The target, a thioesterase family protein from Actinomycetes: MGRWRLGLFTAEHHLAYYSELREGDSFSVHARVLDRSDKAVHMMTFLLDRERDRLSNTLEILLVHVDLEQRRATPLPRDIATALDGFLAMSAALGWDAPTCGAMRIRR

The starting design, a 65-residue minibinder: QNALIKLAPKILVKMASKGYDFDSEAVQGKIAKLLEEAQKEAKKSGKVVTTRSKQFVEVEVEEEQ

The predicted pose of the binder on its target:
Amino acid sequence: MGRWRLGLFTAEHHLAYYSELREGDSFSVHARVLDRSDKAVHMMTFLLDRERDRLSNTLEILLVHVDLEQRRATPLPRDIATALDGFLAMSAALGWDAPTCGAMRIRR
Amino acid sequence: QNALIKLAPKILVKMASKGYDFDSEAVQGKIAKLLEEAQKEAKKSGKVVTTRSKQFVEVEVEEEQ
């Protein structure tokens, strides 16, 4: 089956608001994968205000995969890990840096 | 705020299910431009709201048979 019940624990997040997005406004969301381990993902999302053609916010986040029954970190499913590696490679190939806070990283 | 934090896990799931496409070079260039503009405005105005926290988020993927 393709069912996933993923327990994702937010180890850390850094949300930067640059401008207000109002209810009902048209927006788009874009993501970059910055790093991953067998159990954790470091990523950033960019929320664009399509009404005003500007960046509303960035969210830098560390997610840890957790077994929902045992409540402890567990390896990401292989298909998720494979997909993340593809997105990581594409992100690393970009010619501009994600605006990371500098204090967030996956510990190995 | 909570809605934004829950968005990243949902995107992660979509990446795994091929429901999310990496943005084109043109779109990436647009994001980079808008980011630069936002950062310049924030520096000039001093107006950026940031938050940091830890939070457990459960994300479910749709079932298929």

The site is a broad face of the target's strands, with neighboring helices and loops. The binder's first helix lies against nonpolar target residues including Val29, Val41, Met43 and Leu63, and the loop after it reaches target His30 and Phe87. The second helix covers target Leu48, Leu55 and Trp96. A binder strand then pairs with the target's backbone from Tyr17 to His13, and a tail continues toward the target's N-terminus.

Every structure and binding outcome here is a computer prediction, and none has been measured. Each variant is built on the current lead, initially the starting design, and substitutions always refer to the binder.

## Variant 1

For Gln55Thr/Val59Leu, the prediction is essentially no change in binding. Both tail positions give up backbone hydrogen bonds, 55 with target Thr10 and 59 with target Leu6, and the new residues only graze the surface. Binder Leu12 meanwhile gains packing on target Leu8 and Leu84, which may compensate. The starting design remains the lead.

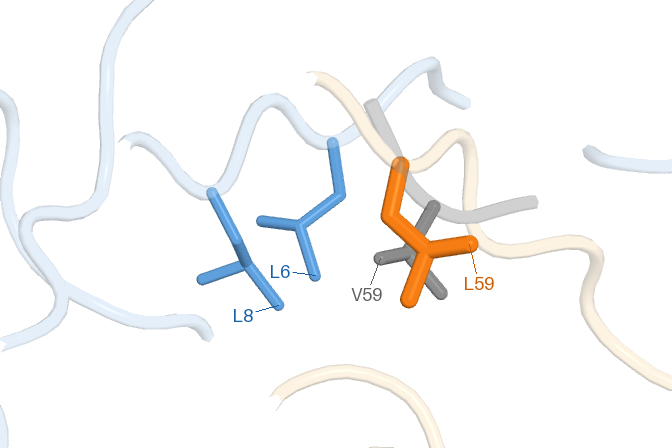
Val59Leu near target Leu6 and Leu8, with the old side chain in gray, the new one in orange and target residues in blue. Here and below, any dashes link polar atoms that lie close in one sampled model; only those that persist from model to model count as bonds in the text.

## Variant 2

Judged against the current lead, Leu12Arg/Lys54Glu/Phe56Val/Val59Ala has a looser predicted hold. Binder position 12 leaves target Val41 and hydrogen-bonds to target Thr45 and Asn57, bringing a charge onto a largely nonpolar surface. The new Glu54 sits near the like charge of target Glu12, and the smaller Val56 and Ala59 hardly reach the target. Any of these could contribute, and none is kept.

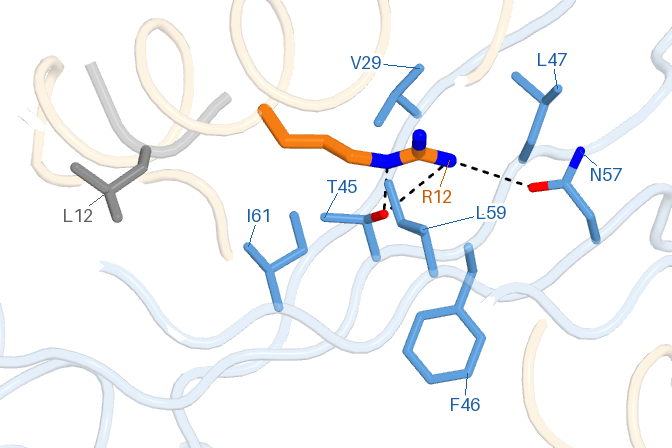
Leu12Arg among target Val29, Thr45, Asn57 and Leu59.

## Variant 3

Glu58Gln/Glu60Arg is predicted to bind about as tightly as the current lead. Both binder glutamates lose their salt bridges to target Arg5, while Gln58 settles against target Phe9 and Arg60 against target Leu68. Ion pairs on a flexible tail often add little, because water competes for the charges, and that may apply here. The lead is unchanged.

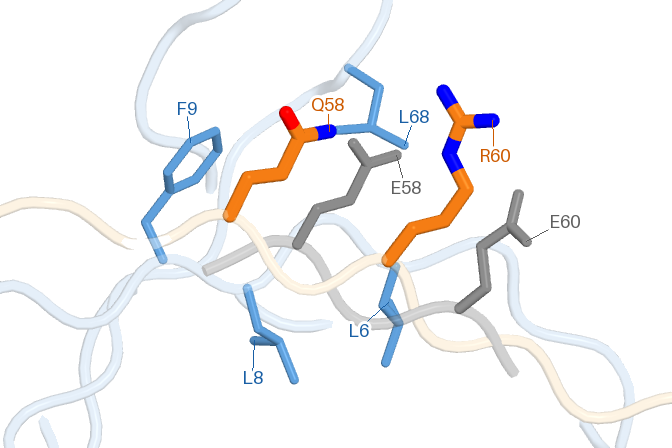
Glu58Gln and Glu60Arg near target Leu6, Leu8, Phe9 and Leu68.

## Variant 4

With Leu7Ile/Glu63Val in place, predicted binding rises. Binder Ile7 packs against target Val29 just as leucine does. Val63 keeps the contact with target Arg3 and adds packing on target Trp4 and a backbone hydrogen bond to target Gly2. Valine favors an extended backbone, which could help the tail lie along the target, though the substitutions are not tested separately. This variant becomes the current lead.

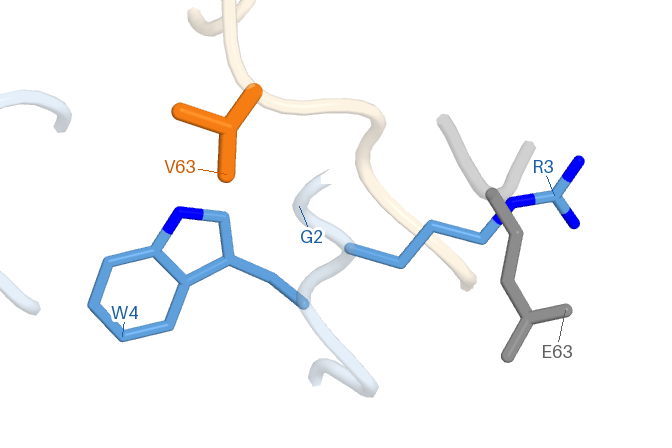
Glu63Val beside target Gly2, Arg3 and Trp4.

## Variant 5

In silico, the affinity of Tyr20Glu/Val27Glu/Leu34Met/Gln55Met falls far below that of the current lead. Binder Tyr20 packs on target Phe87 and hydrogen-bonds to the backbone of target Ala31, and glutamate does neither. Met34 keeps leucine's partners, Met55 keeps a backbone bond to target Thr10, and Glu27 gains a salt bridge to target Arg50. The missing tyrosine is the likeliest cause, and the variant is dropped.

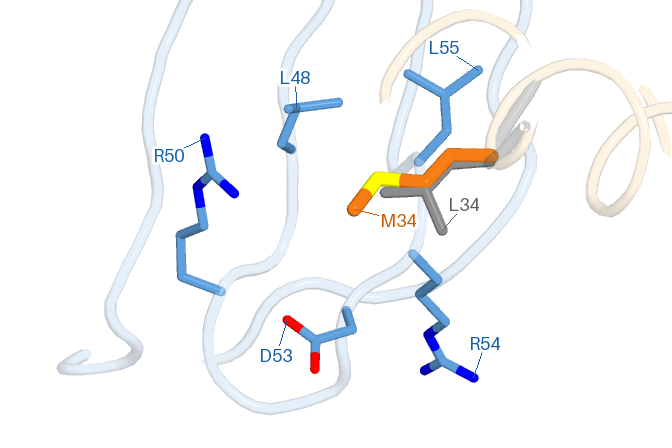
Leu34Met beside target Leu48, Asp53 and Arg54.

## Variant 6

For Ala8Ile/Ala38Met, the prediction is a large loss of binding. Both larger side chains touch more of the target: Ile8 adds Thr45, Leu59 and Leu63, and Met38 adds Arg54. Yet binder Ile5, Pro9 and Ile11 lose packing, which suggests that bulk at position 8 props the first helix out of its seat. Both alanines stay.

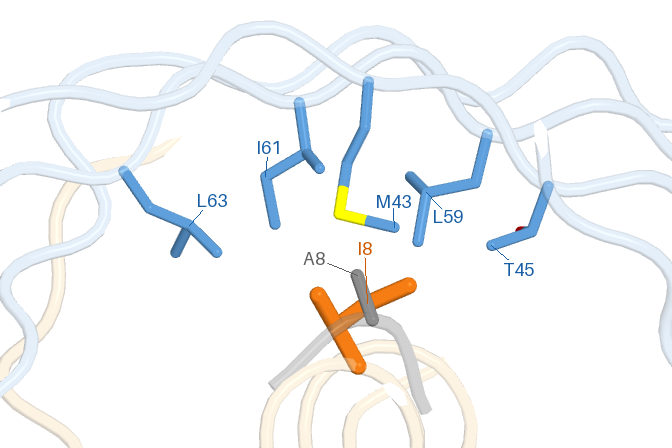
Ala8Ile against target Met43, Thr45, Leu59, Ile61 and Leu63.

## Variant 7

Compared with the current lead, Leu12Tyr/Ala16Pro has a much looser modelled grip. Binder Leu12 nestles among target Leu8, Val41 and Leu84, and Ala16 meets target Ile80, but neither replacement holds a stable contact, and the whole pose shifts. Tyrosine may be too large here, and proline, which lacks a backbone NH, may disrupt the helix. Neither is kept.

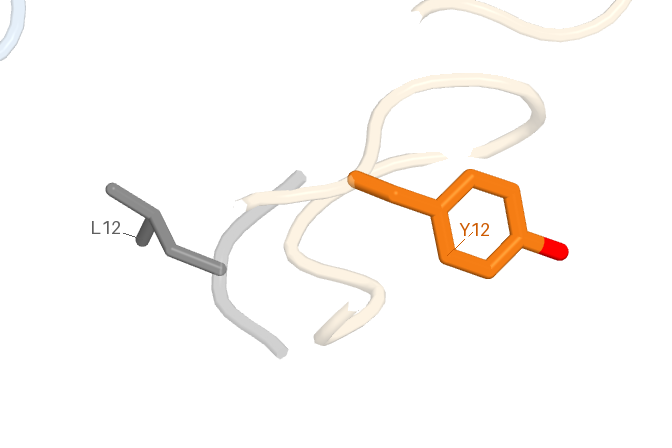
Leu12Tyr, with no target residue close enough to be drawn.

## Variant 8

Leu34Val/Glu60Asp is expected to bind the target more loosely. Binder Val34 retains target Leu48 and Arg54 but exchanges target Asp53 for Leu55. Position 60 moves its salt bridge from target Arg3, its partner in the current lead, to Arg5, and the neighboring tail residues lose packing. Valine's poorer fit to a helix or the loosened tail could be responsible. The lead stands.

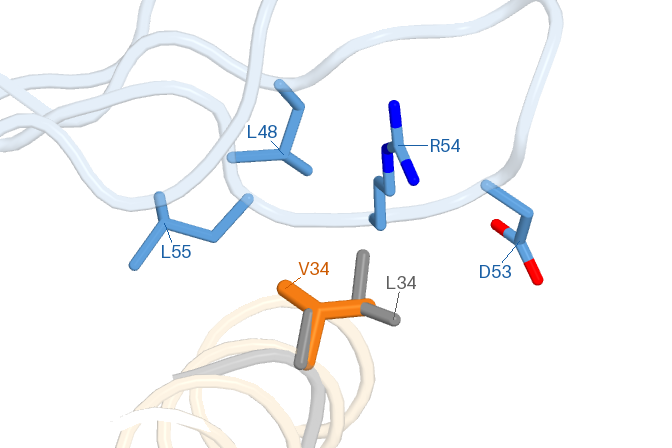
Leu34Val near target Leu48, Asp53, Arg54 and Leu55.

## Variant 9

With Ile5Phe/Tyr20Arg/Leu35Ile/Arg52Val in place, computed binding falls. Binder Arg20 finds a hydrogen bond to the backbone of target Val29 but abandons target Phe87, and nearby binder Phe22 loses some packing. Phe5 gives up target Leu59, Val52 trades target Glu12 for His14, and Ile35 keeps leucine's partners while adding target Phe46. Loss of the ring at 20 is again a plausible cause, and the variant is set aside.

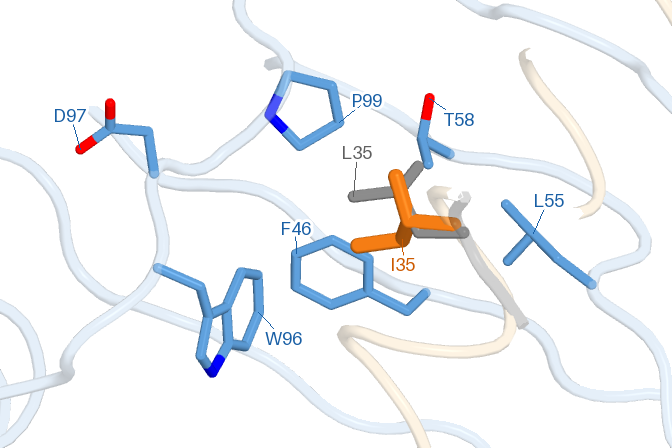
Leu35Ile among target Phe46, Leu55, Trp96 and Pro99.

## Variant 10

In silico, the affinity of Glu25Pro/Val49Ile/Arg52Tyr/Val57Ile improves over the current lead. Binder Arg52 only rests on target Glu12, whereas tyrosine hydrogen-bonds to it and packs against target His14, Cys101, Ala103 and Met104. A ring with a polar tip suits this mixed surface and may supply much of the gain, although it is not tested alone.

Binder Ile49 adds packing on target Tyr17, position 57 shifts its backbone bond from target Leu8 to Thr10, and Pro25 makes no lasting contact. All four substitutions pass into the new lead.

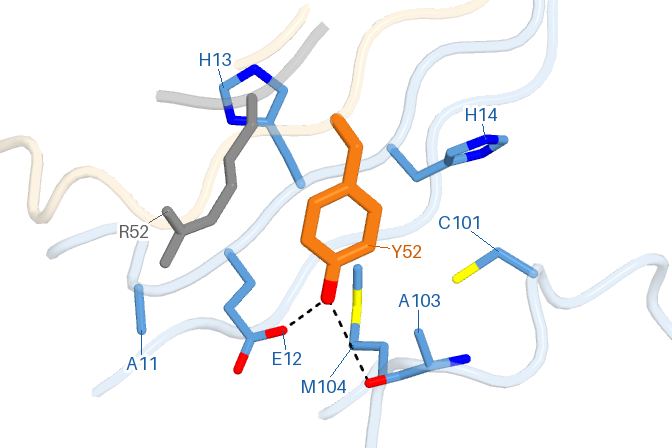
Arg52Tyr among target Glu12, His14, Cys101, Ala103 and Met104.

## Variant 11

For Phe22Asp/Asp23Asn, the prediction is reduced binding. Binder Phe22 covers a patch made of target Phe87, Met90, Ser91 and Leu94. Aspartate leaves that patch and takes over the hydrogen bond to target His30 from position 23, where asparagine now touches target Met90. Since the polar contact survives, the lost aromatic packing is the more likely explanation. The lead stays as it is.

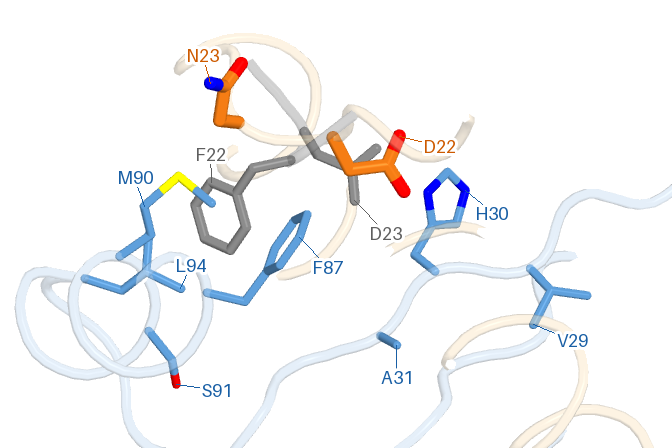
Phe22Asp and Asp23Asn near target His30, Phe87, Met90 and Leu94.

## Variant 12

Judged against the current lead, Lys6Glu/Tyr20Phe/Phe22Asp/Ile49Val has a far looser predicted hold. Binder Phe20 still packs on target Phe87 but has no hydroxyl to bond with target Ala31, and Asp22 retains only target Met90. Val49 loses side-chain packing on target Tyr17, while position 6 makes no stable contact either way. Weakening both aromatic positions of the loop may explain the size of the drop. Nothing is carried forward.

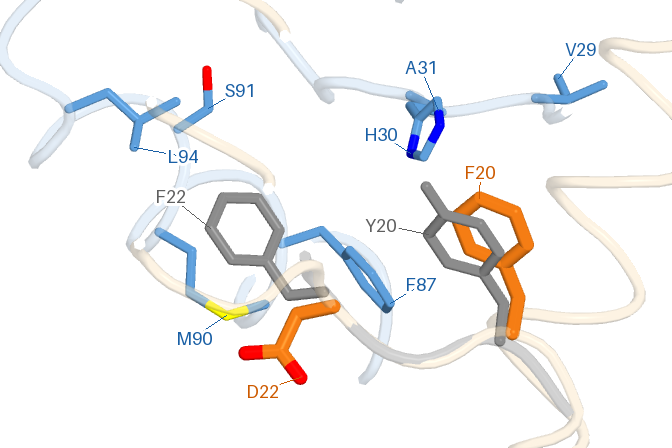
Tyr20Phe and Phe22Asp near target His30, Ala31, Phe87 and Met90.

## Variant 13

Ile49Lys/Phe56Pro is modelled to bind much like the current lead. Binder Lys49 preserves both the backbone bond and the packing with target Tyr17, probably using the nonpolar stem of its side chain. Pro56 gives up phenylalanine's packing on target Phe9, Ala11 and Val64 with no evident net cost, so that ring appears dispensable in this setting. The lead is retained.

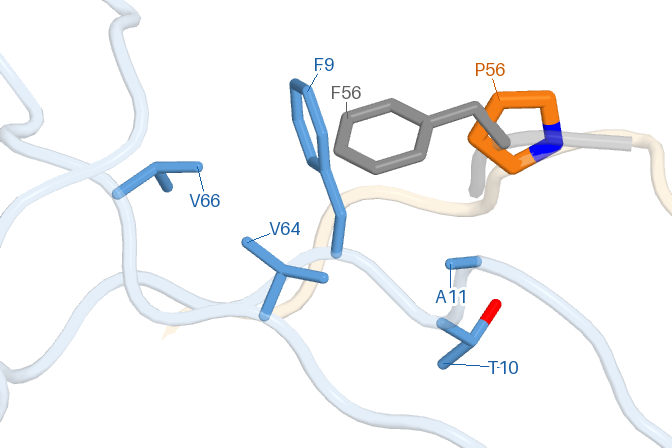
Phe56Pro near target Phe9, Thr10, Ala11 and Val64.

## Variant 14

With Leu34Glu/Leu35Ala/Ala42Gly/Gln65Met in place, predicted binding declines. Binder Glu34 brings a negative charge close to target Asp53, Ala35 is too short to reach target Trp96 and Pro99, and Gly42 loses target Tyr18. A new backbone bond from Met65 to target Gly2 apparently cannot offset this thinning of the second helix's binding face. The variant is discarded.

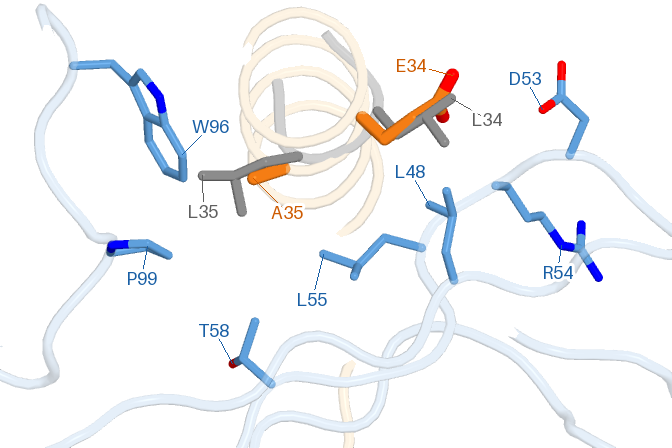
Leu34Glu and Leu35Ala near target Leu48, Asp53, Leu55 and Trp96.

## Variant 15

In silico, the affinity of Pro9Glu/Phe56Met drops relative to the current lead. Binder position 9 exchanges packing on target Leu63 for a hydrogen bond to target Thr10, and Met56 keeps only target Phe9. Because variant 13 tolerates losing the ring at 56, suspicion leans toward the charge at 9, though methionine could carry its own cost. Neither substitution is adopted.

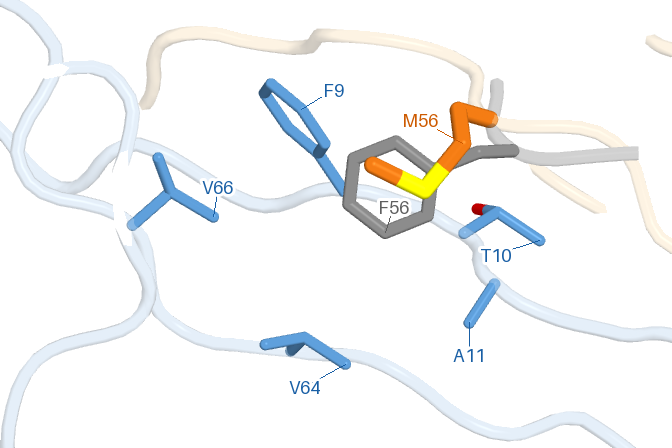
Phe56Met near target Phe9, Ala11 and Val64.

## Variant 16

For Met15Leu/Gln28Met/Leu34Gly/Glu64Ala, the prediction is weaker binding. Binder position 15 moves from target Val33 and Phe87 to Ala83 and Leu84, and Met28 adds target Arg32 and Trp96. Gly34 loses leucine's packing and may destabilize its helix, while Ala64 forfeits a salt bridge to target Arg3. The losses seem to outweigh the new contacts, and the lead is unchanged.

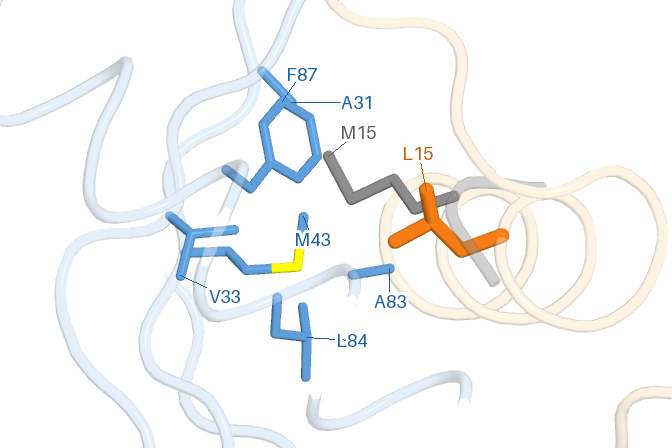
Met15Leu among target Val33, Ala83, Leu84 and Phe87.

## Variant 17

Compared with the current lead, Gln1Glu/Tyr20Phe/Thr50Val/Phe56Met has a looser computed grip. Binder Phe20 again keeps target Phe87 but lacks the bond to target Ala31. Val50 loses target Ala16, Met56 loses target Val64, and Glu1 leaves target Leu15 to hydrogen-bond with target His13. The result fits a useful role for the tyrosine hydroxyl without isolating it. The variant is not kept.

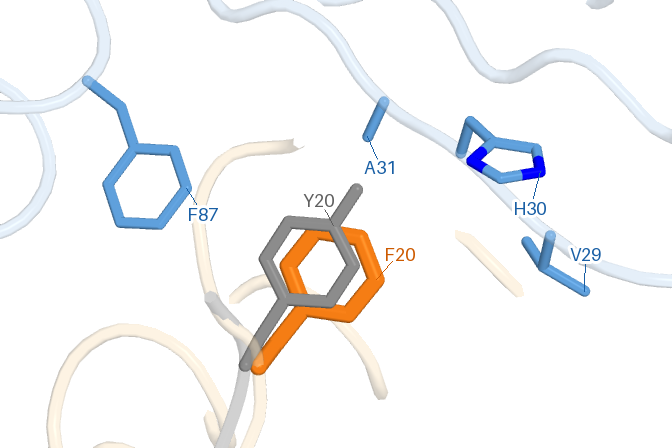
Tyr20Phe beside target His30, Ala31 and Phe87.

## Variant 18

Ala8Ile/Tyr52Trp is predicted to bind the target far more loosely. As in variant 6, binder Ile8 touches more of the target while other first-helix residues lose their partners. Trp52 packs on target Glu12 and His14 but loses tyrosine's hydrogen bond and its reach to target Cys101, Ala103 and Met104. Both larger side chains may fit poorly, and the lead keeps Ala8 and Tyr52.

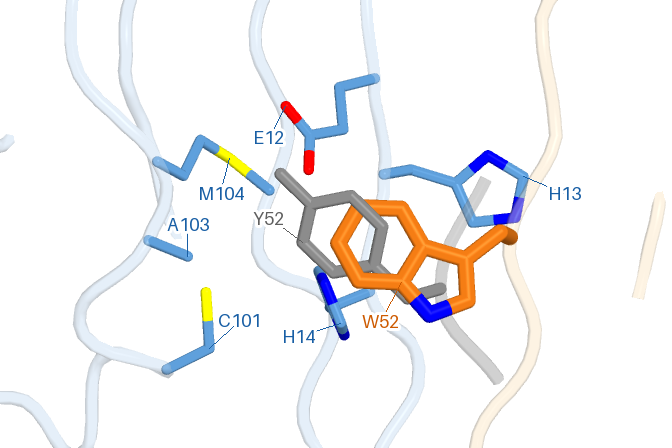
Tyr52Trp near target Glu12, His14, Cys101 and Met104.

## What the predictions favor

The best design is variant 10, which carries Leu7Ile/Glu25Pro/Val49Ile/Arg52Tyr/Val57Ile/Glu63Val. Its interface is modelled with confidence, and its predicted binding is far better than that of the starting design.

Its sequence: QNALIKIAPKILVKMASKGYDFDSPAVQGKIAKLLEEAQKEAKKSGKVITTYSKQFIEVEVEVEQ

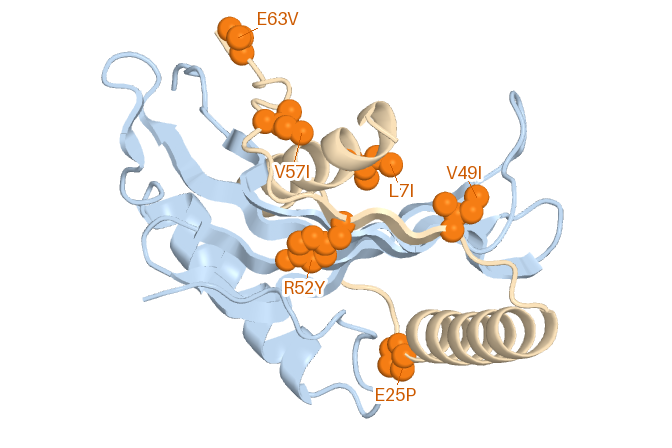
The whole final complex, with the target in pale blue, the binder in pale orange and the side chains that differ from the start as orange spheres.

Because substitutions come in groups, the preferences at single positions are inferences. In the binder's first helix, the predictions favor a small alanine at 8 against target Met43, leucine at 12 against target Val41, and nonpolar neighbors such as Pro9 and Met15. The following loop does best with Tyr20, which offers a ring to target Phe87 and a hydroxyl to the backbone of target Ala31, and with Phe22 on the adjacent patch. The second helix favors Leu34 against target Leu48 and Leu35 against target Trp96.

Along the binder's strand, the predictions favor intact backbone pairing and tyrosine at 52, linking target Glu12 to the surface around Met104. Position 49 and parts of the tail are more forgiving, and Val63 shows no steady contact in the final model. The changes to avoid are extra bulk at 8 or 12, proline at 16, charges in place of nonpolar or aromatic packing, acidic side chains beside target Glu12 or Asp53, and trimming the leucines of the second helix.